# Designing a minibinder against NosL

The target was NosL from Campylobacterales, an accessory protein of nitrous oxide reductase.

Target sequence: MRLFLALVLSMSLLQADTIPKKAKCPVCGMWVSKYPKWVATIRYEDNSSLYFDGVKDMMKFYLEPTRFKHQIKKISSITVIDYYSLKSIDAKKAYYVSGSNVYGPMGVELIPFLTEDDAKAFKDDHEGKRVIRFSQITKDMLY

Starting binder, 65 residues with three helices: QEPPPPEGGPEASRYSKAARRRRARLRLFRLELMLIEAMRSPDGDEDAMYYLMQQLQDELERLNQ

Modelled complex:
């Protein structure tokens, strides 16, 4: 019984947040595995993926994909990391805090949350300016 | 005459001492994991480690309020 429980726990730990060690962000060129808690991921229907150093770089690519020397392909999902739980969540359903004093790997960042309540709390805890949705993110917020 | 509204409505409970301490503990856990990851990196990013240590100190101060 205890040996089986220990094996199950070990397997659960092996499943946590694996990013390819050689994944480069197609926007900034940095190794994504260096900052795994900031990762944003675009998955395509052909089973390929692109990995980004945060929400801002992922959104730069999403809104203007032809700028970054990649074929336009059908997207199957987009994920970001919920700030508090550290779990991968659907980027299109997440809440984002803009303008906070919490920096990502590239400086000022859009901080993603699973719930609106956590986003509102983070905004007030860390001097954020707005809570916004995926569809409200525009190019002028990225540069 | 209507009774006063109940204390601790949804927005007030978000900012209770208990709720703030919960968020601080979660953020401290995230920062600790990120610092461990930065220390294990073969490229060693001293600026990232310094930033994370500053954020840890800030969050510890928040926890003590």
């Amino acid at each position: 019984m205890r040996l089986f429980l220990a094996l199950v726990l070990s397997m659960s730990l092996l499943q946590a947040d694996t990013i390819p060690k050689k994944a480069k962000c197609p926007v900034c060129g940095m190794w994504v595995s260096k900052y795994p808690k900031w990762v944003a991921t675009i998955r395509y229907e052909d089973n390929s993926s692109l990995y980004f150093d945060g929400v801002k770089d992922m959104m730069k690519f999403y809104l203007e994909p032809t700028r970054f020397k990649h074929q336009i392909k059908k997207i199957s999902s987009i994920t970001v990391i919920d700030y508090y739980s550290l779990k991968s969540i659907d980027a299109k359903k997440a809440y984002y805090v803009s303008g906070s004093n919490v920096y990502g790997p590239m400086g000022v960042e859009l901080i993603p949350f699973l719930t609106e309540d956590d986003a509102k709390a983070f905004k007030d805890d860390h001097e954020g300016k707005r809570v916004i949705r995926f569809s409200q993110i525009t190019k002028d917020m990225l540069y | 005459q209507e009774p006063p509204p109940p204390e601790g409505g949804p927005e007030a409970s978000r900012y209770s001492k208990a709720a703030r301490r919960r968020r601080a503990r979660l953020r401290l856990f995230r920062l600790e994991l990120m610092l461990i990851e930065a220390m294990r990196s073969p490229d060693g990013d001293e600026d990232a480690m310094y930033y994370l240590m500053q954020q840890l100190q800030d969050e510890l101060e928040r926890l003590n309020q």

The site on NosL combined a lysine-rich, aromatic stretch from Ser33 to Trp38, a patch around Tyr83, Tyr84 and Leu86, a loop containing Tyr103, and an acidic helix running from Asp117 to His126. All structures and binding outcomes described here were computed, and none came from experiment. Each trial was made on the best design so far, called the working design, and compared with it.

## Helix 2 and its neighbors

Trial 1, M34Y + R62H, was predicted to impair binding severely. The binder's Met34 had rested against the target's Lys37 and Trp38, while Arg62 in helix 3 had hydrogen-bonded to the backbone of target Asp125. The variant could not be placed reliably on NosL. A rigid tyrosine may have fitted poorly, or histidine may have been too short, but the paired mutations could not be judged separately.

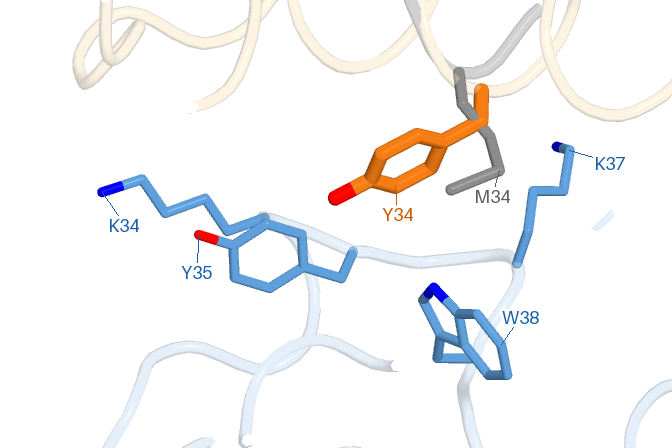
M34Y laid onto the earlier pose near target Lys34, Tyr35, Lys37 and Trp38, with the old side chain gray, the new one orange and target residues blue. These views use one predicted model apiece and draw its polar contacts as dashes; the description keeps to bonds found in a majority of the models.

In trial 2, S41A + D45E gave a poorer predicted binder. These binder loop residues had grazed the target's Lys34 and Tyr35, respectively, and neither replacement kept a lasting contact. Binder Arg62 gained packing against Asp125, evidently without making up the difference. The loop may have preferred its short polar side chains, although either mutation could have been responsible.

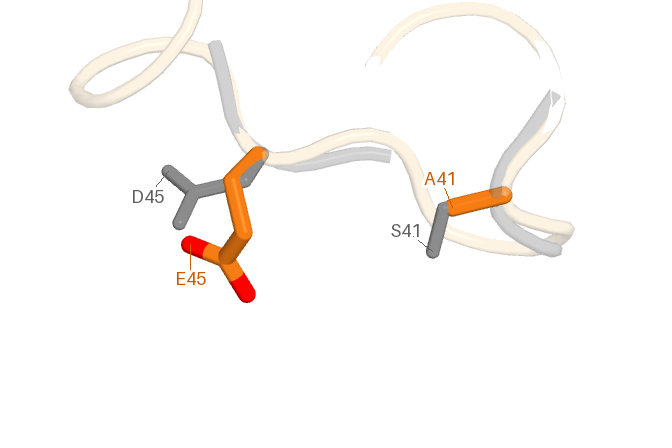
S41A + D45E, with the old binder laid onto the new pose.

R20L, in trial 3, was computed to be strongly unfavorable. Arg20 in binder helix 2 had made no persistent contact with NosL, yet the leucine variant had no dependable binding position. The contacts did not explain this result.

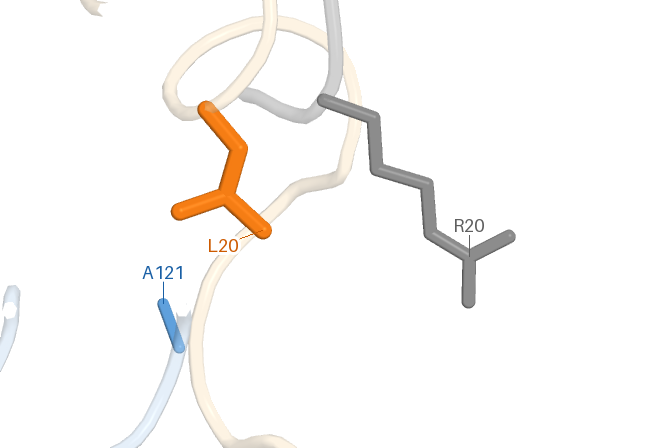
R20L beside target Ala121.

Trial 4 introduced A38L, which was predicted to improve binding. Near the end of binder helix 2, Ala38 had made no regular contact, whereas leucine packed against the target's Lys34 and Tyr35. Its longer hydrocarbon side chain probably helped by covering the aromatic ring and the nonpolar stem of the lysine. A38L entered the working design.

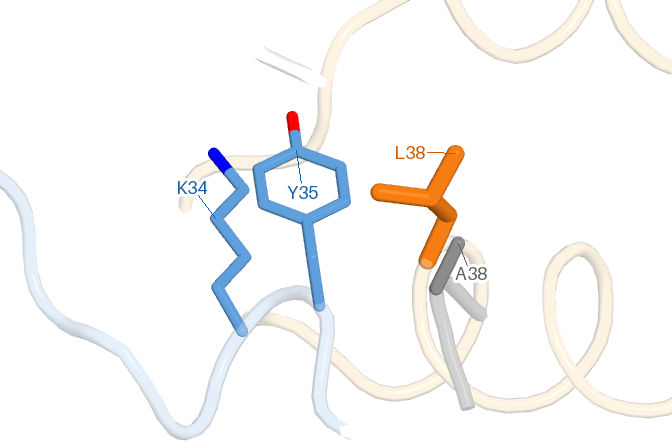
A38L with target Lys34 and Tyr35.

## The flanking helices and the interface edges

Trial 5 tested Q55M and produced a much poorer predicted binder. Gln55 in binder helix 3 had no sustained target contact, so no lost interaction accounted for the variant's uncertain placement. A polar side chain may simply have suited this position better.

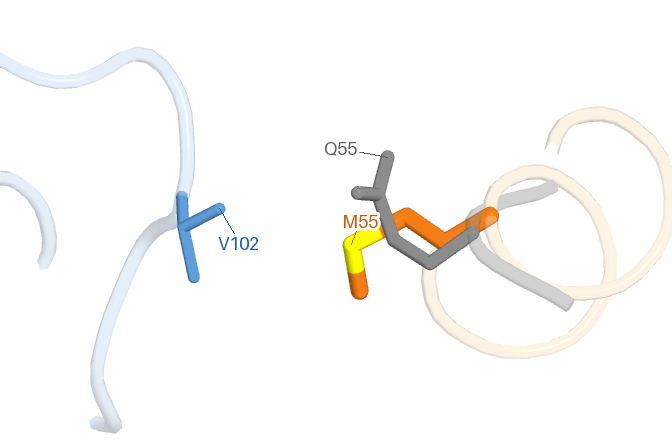
Q55M laid onto the earlier pose near target Val102.

In trial 6, R14N was predicted to impair binding greatly, leaving no trustworthy model of the complex. Arg14 in binder helix 1 had lain along the target's Asp117, Lys120 and Ala121 and formed a salt bridge with Asp117. Asparagine is short and neutral, so it probably supplied neither the packing nor the charge pairing. Any relief from repulsion by Lys120 was apparently too small to compensate.

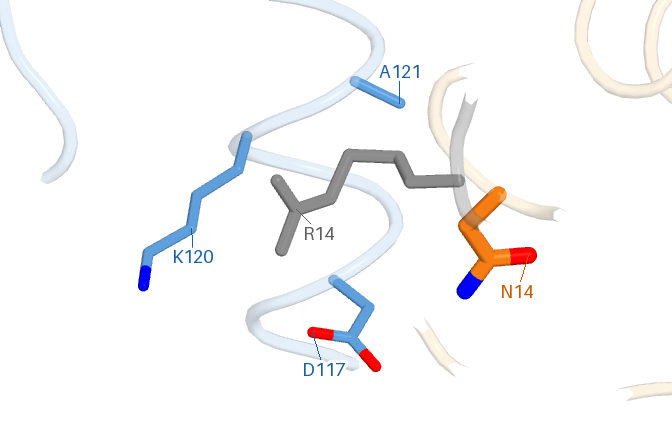
R14N with target Asp117, Lys120 and Ala121.

The pair P5Y + E37T, in trial 7, was computed to be favorable. Binder position 5 made no stable contact as proline or tyrosine, and Thr37 in helix 2 packed on target Pro36, as Glu37 had. The gains appeared elsewhere: binder Leu33 settled against target Lys37, and the backbone of binder Gly44 hydrogen-bonded to target Lys34. The smaller threonine may have allowed a closer fit, but neither mutation was tested alone. Both were carried forward.

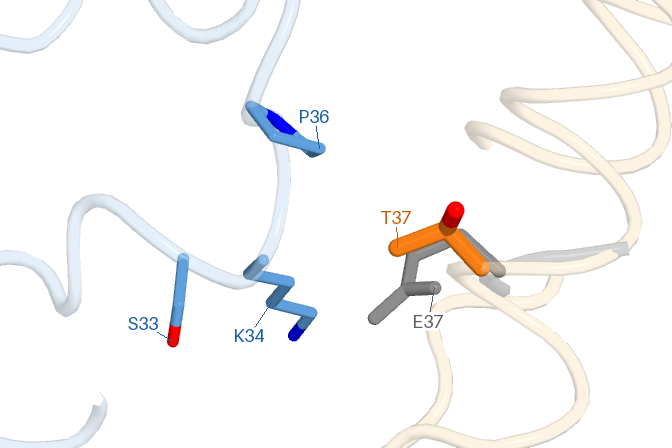
E37T with target Ser33, Lys34 and Pro36.

Trial 8 combined L38I + E59L and gave a far poorer predicted binder, with no well-defined pose. The binder's Leu38 had covered target Lys34 and Tyr35, while Glu59 in helix 3 had only brushed target His126. Isoleucine branches closer to the backbone than leucine and might have disturbed the packing or the helix. Replacing the charged Glu59 with a hydrophobic residue was also a possible cause.

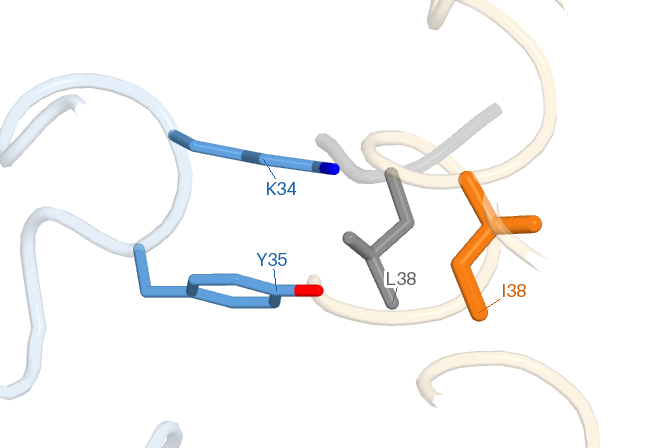
L38I with target Lys34 and Tyr35.

P4A, in trial 9, left predicted binding essentially unchanged and was not kept. Neither proline nor alanine engaged NosL from this position in the binder's N-terminal loop, which suggested that proline's rigidity mattered little there.

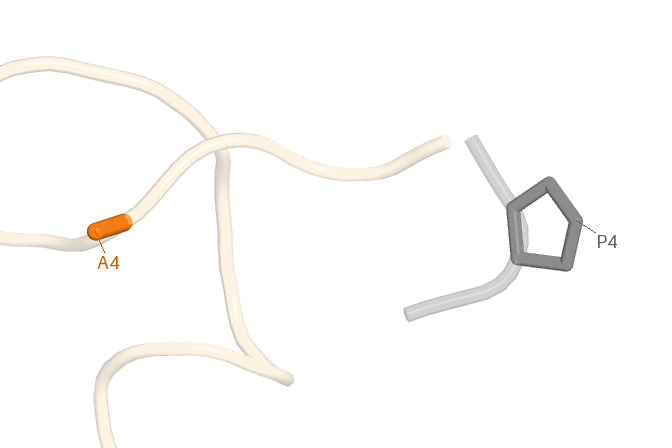
P4A, with the old binder laid onto the new pose.

## The central face of helix 2

Trial 10 made the single mutation M34F, which was computed to be highly unfavorable. Binder Met34 had packed against target Trp38, and with phenylalanine the binding position became uncertain. Methionine can bend around neighboring groups, whereas an aromatic ring needs a broad, flat space. A need for that flexibility would also fit the tyrosine result in trial 1, although only this trial isolated the position.

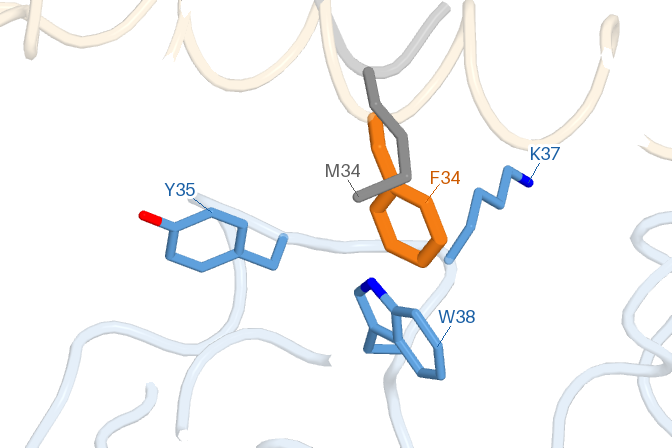
M34F laid onto the earlier pose near target Tyr35, Lys37 and Trp38.

In trial 11, R23H was predicted to impair binding sharply. The binder's Arg23 had packed against target Tyr84 and Ala121 while forming a salt bridge with Asp125. Histidine is shorter and mostly uncharged at neutral pH, so it probably could not serve both roles. No convincing pose emerged for the variant.

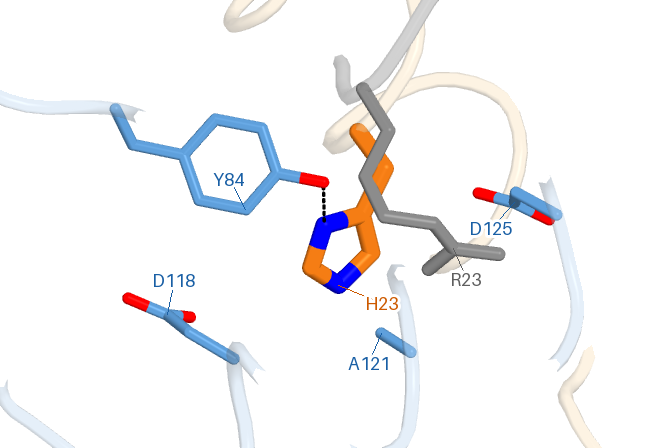
R23H with target Tyr84, Asp118, Ala121 and Asp125.

R30W made the design a much poorer predicted binder in trial 12, again without a reliable placement. Binder Arg30 had hydrogen-bonded to the backbones of target Lys37 and Tyr83 and packed against Tyr83 and Leu86. Arginine's branched tip can donate hydrogen bonds in several directions. Tryptophan offers ample packing surface, but its bulky ring and lone NH probably could not bridge those two stretches of backbone.

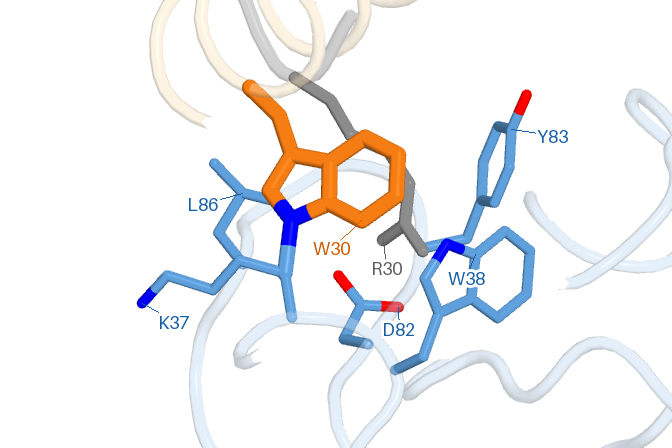
R30W with target Lys37, Trp38, Asp82, Tyr83 and Leu86.

## Helix 3, helix 2 and the loops

Trial 13 introduced A48Y, and the variant was a better predicted binder. Ala48 in binder helix 3 had only skimmed target Tyr35. The new tyrosine packed against Tyr35, Gly104 and Pro105 and hydrogen-bonded to Trp38 and the backbone of Tyr103. This part of NosL offered nonpolar surface beside polar partners, which plausibly suited a ring tipped with a hydroxyl group. A48Y joined the working design.

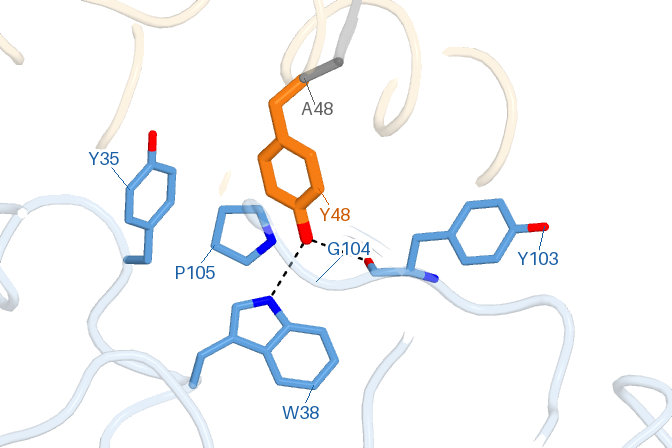
A48Y with target Tyr35, Trp38, Tyr103, Gly104 and Pro105.

In trial 14, Q55E was computed to be about neutral and was not retained. Like glutamine, glutamate at this binder position formed no lasting contact with NosL. Set beside Q55M, the result suggested a preference for polar side chains, though the contacts gave no reason for it.

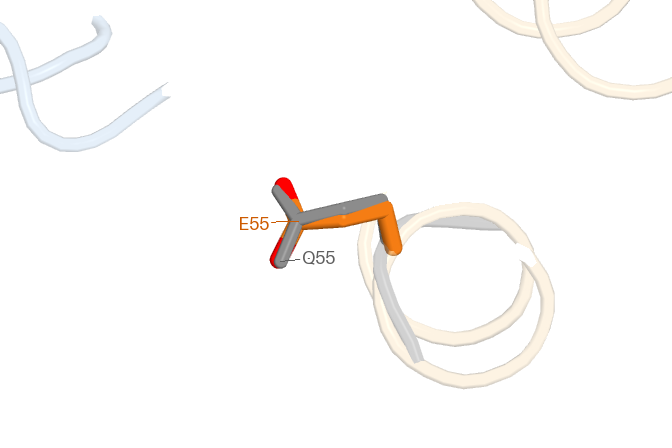
Close-up of Q55E on the binder.

Trial 15, L33Q + S41I, made no appreciable difference to predicted binding. Binder Gln33 packed against target Lys37, as leucine had. In the binder's loop, Ile41 packed against target Lys34, which serine had scarcely reached, and the backbone of Asp43 gained a hydrogen bond to the same lysine. The added contacts brought no net benefit, possibly because the two mutations offset each other, and the working design stayed as it was.

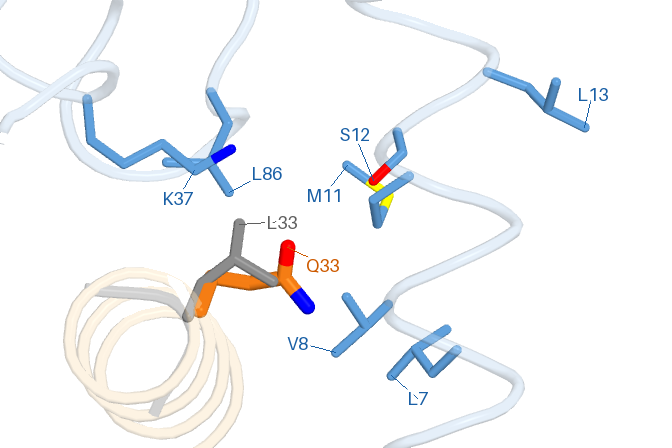
L33Q with target Lys37 and Leu86 and the nearby Leu7, Val8, Met11, Ser12 and Leu13.

R27L, in trial 16, was computed to be very unfavorable, and the variant's position on NosL was unresolved. Arg27 in binder helix 2 had hydrogen-bonded to target Tyr83 and packed against both Tyr83 and His126. Leucine retained some hydrocarbon surface but lacked arginine's reach and hydrogen-bond donors, which these polar aromatic residues seemed to favor.

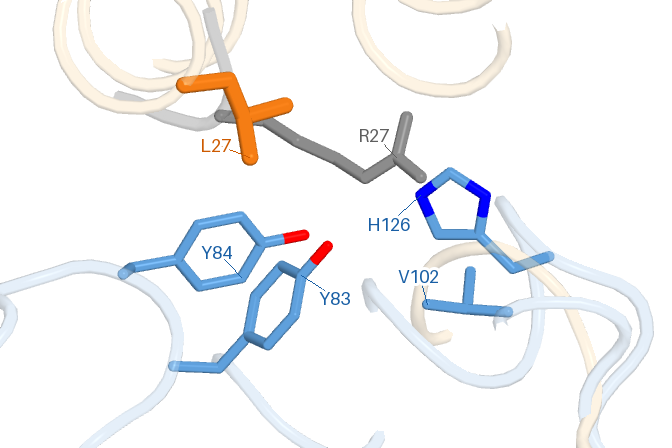
R27L laid onto the earlier pose near target Tyr83, Tyr84, Val102 and His126.

With G9A, in trial 17, predicted binding stayed about level. This residue in the binder's N-terminal loop made no consistent target contact before or after mutation. The added methyl group apparently mattered little, and it was not adopted.

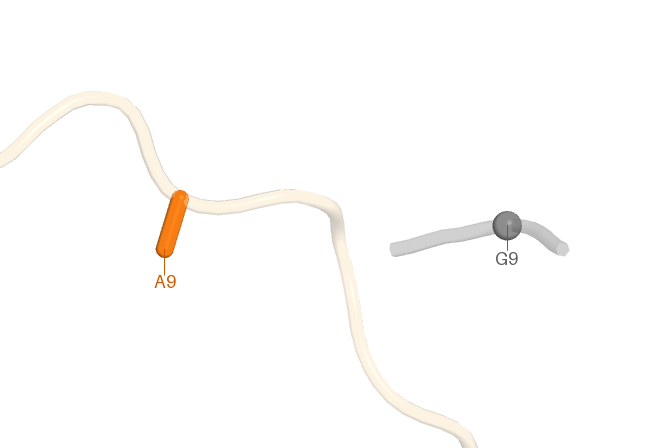
G9A, with the old binder laid onto the new pose.

Trial 18 paired L26Q + D43N and gave a comparable predicted binder, which was not carried forward. Gln26 in binder helix 2 preserved leucine's packing against target Tyr84, suggesting that a polar side chain of similar size could cover that ring. Binder Asn43 lost the aspartate's faint contact with target Lys34, and binder Met34 no longer packed against target Lys37. Together these changes had little computed effect.

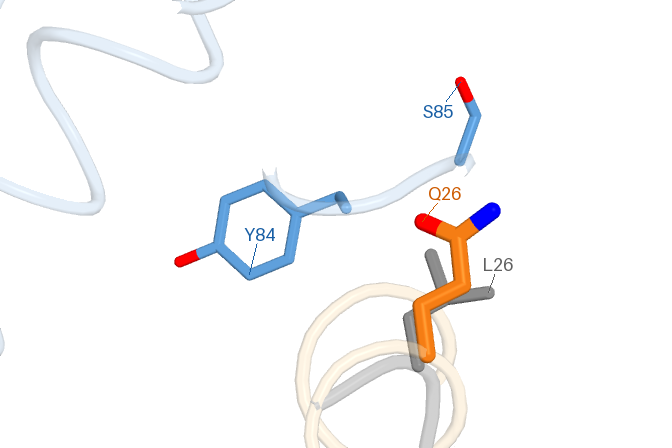
L26Q with target Tyr84 and Ser85.

## The interface as a whole

The best design was the one obtained in trial 13, carrying P5Y + E37T + A38L + A48Y. It was a far better predicted binder than the starting design, and its interface was modelled with confidence.

Final sequence: QEPPYPEGGPEASRYSKAARRRRARLRLFRLELMLITLMRSPDGDEDYMYYLMQQLQDELERLNQ

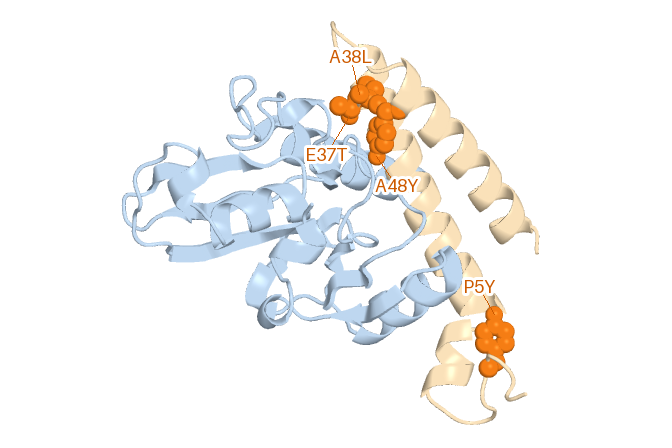
The whole final complex, with the target pale blue, the binder pale orange and the side chains that differ from the start shown as orange spheres.

The predictions favored long, positively charged side chains along the binder's contact face. Arg14 and Arg23 paired with the target's Asp117 and Asp125, Arg27 engaged Tyr83 and His126, and Arg30 linked the backbones of Lys37 and Tyr83. Binder Tyr15, Arg22, Phe29 and Tyr51 also contacted NosL but were never varied, and Arg62 was changed only within a pair, so their individual importance remained open.

Around the target's Lys34, Tyr35 and Trp38, the predictions favored side chains matched to the available space: flexible methionine at binder position 34, leucine at 38, and a tyrosine at 48 that could both pack and hydrogen-bond. Threonine at 37 was favored only together with tyrosine at 5. Positions 26 and 33 accepted glutamine in paired mutations, and the N-terminal loop tolerated alanine at 4 and 9.

The changes to avoid, by these predictions, were the replacements tried for the arginines at binder positions 14, 23, 27 and 30, an aromatic ring at 34, and hydrophobic substitutions at 20 and 55, even though those two positions made no lasting contact with NosL.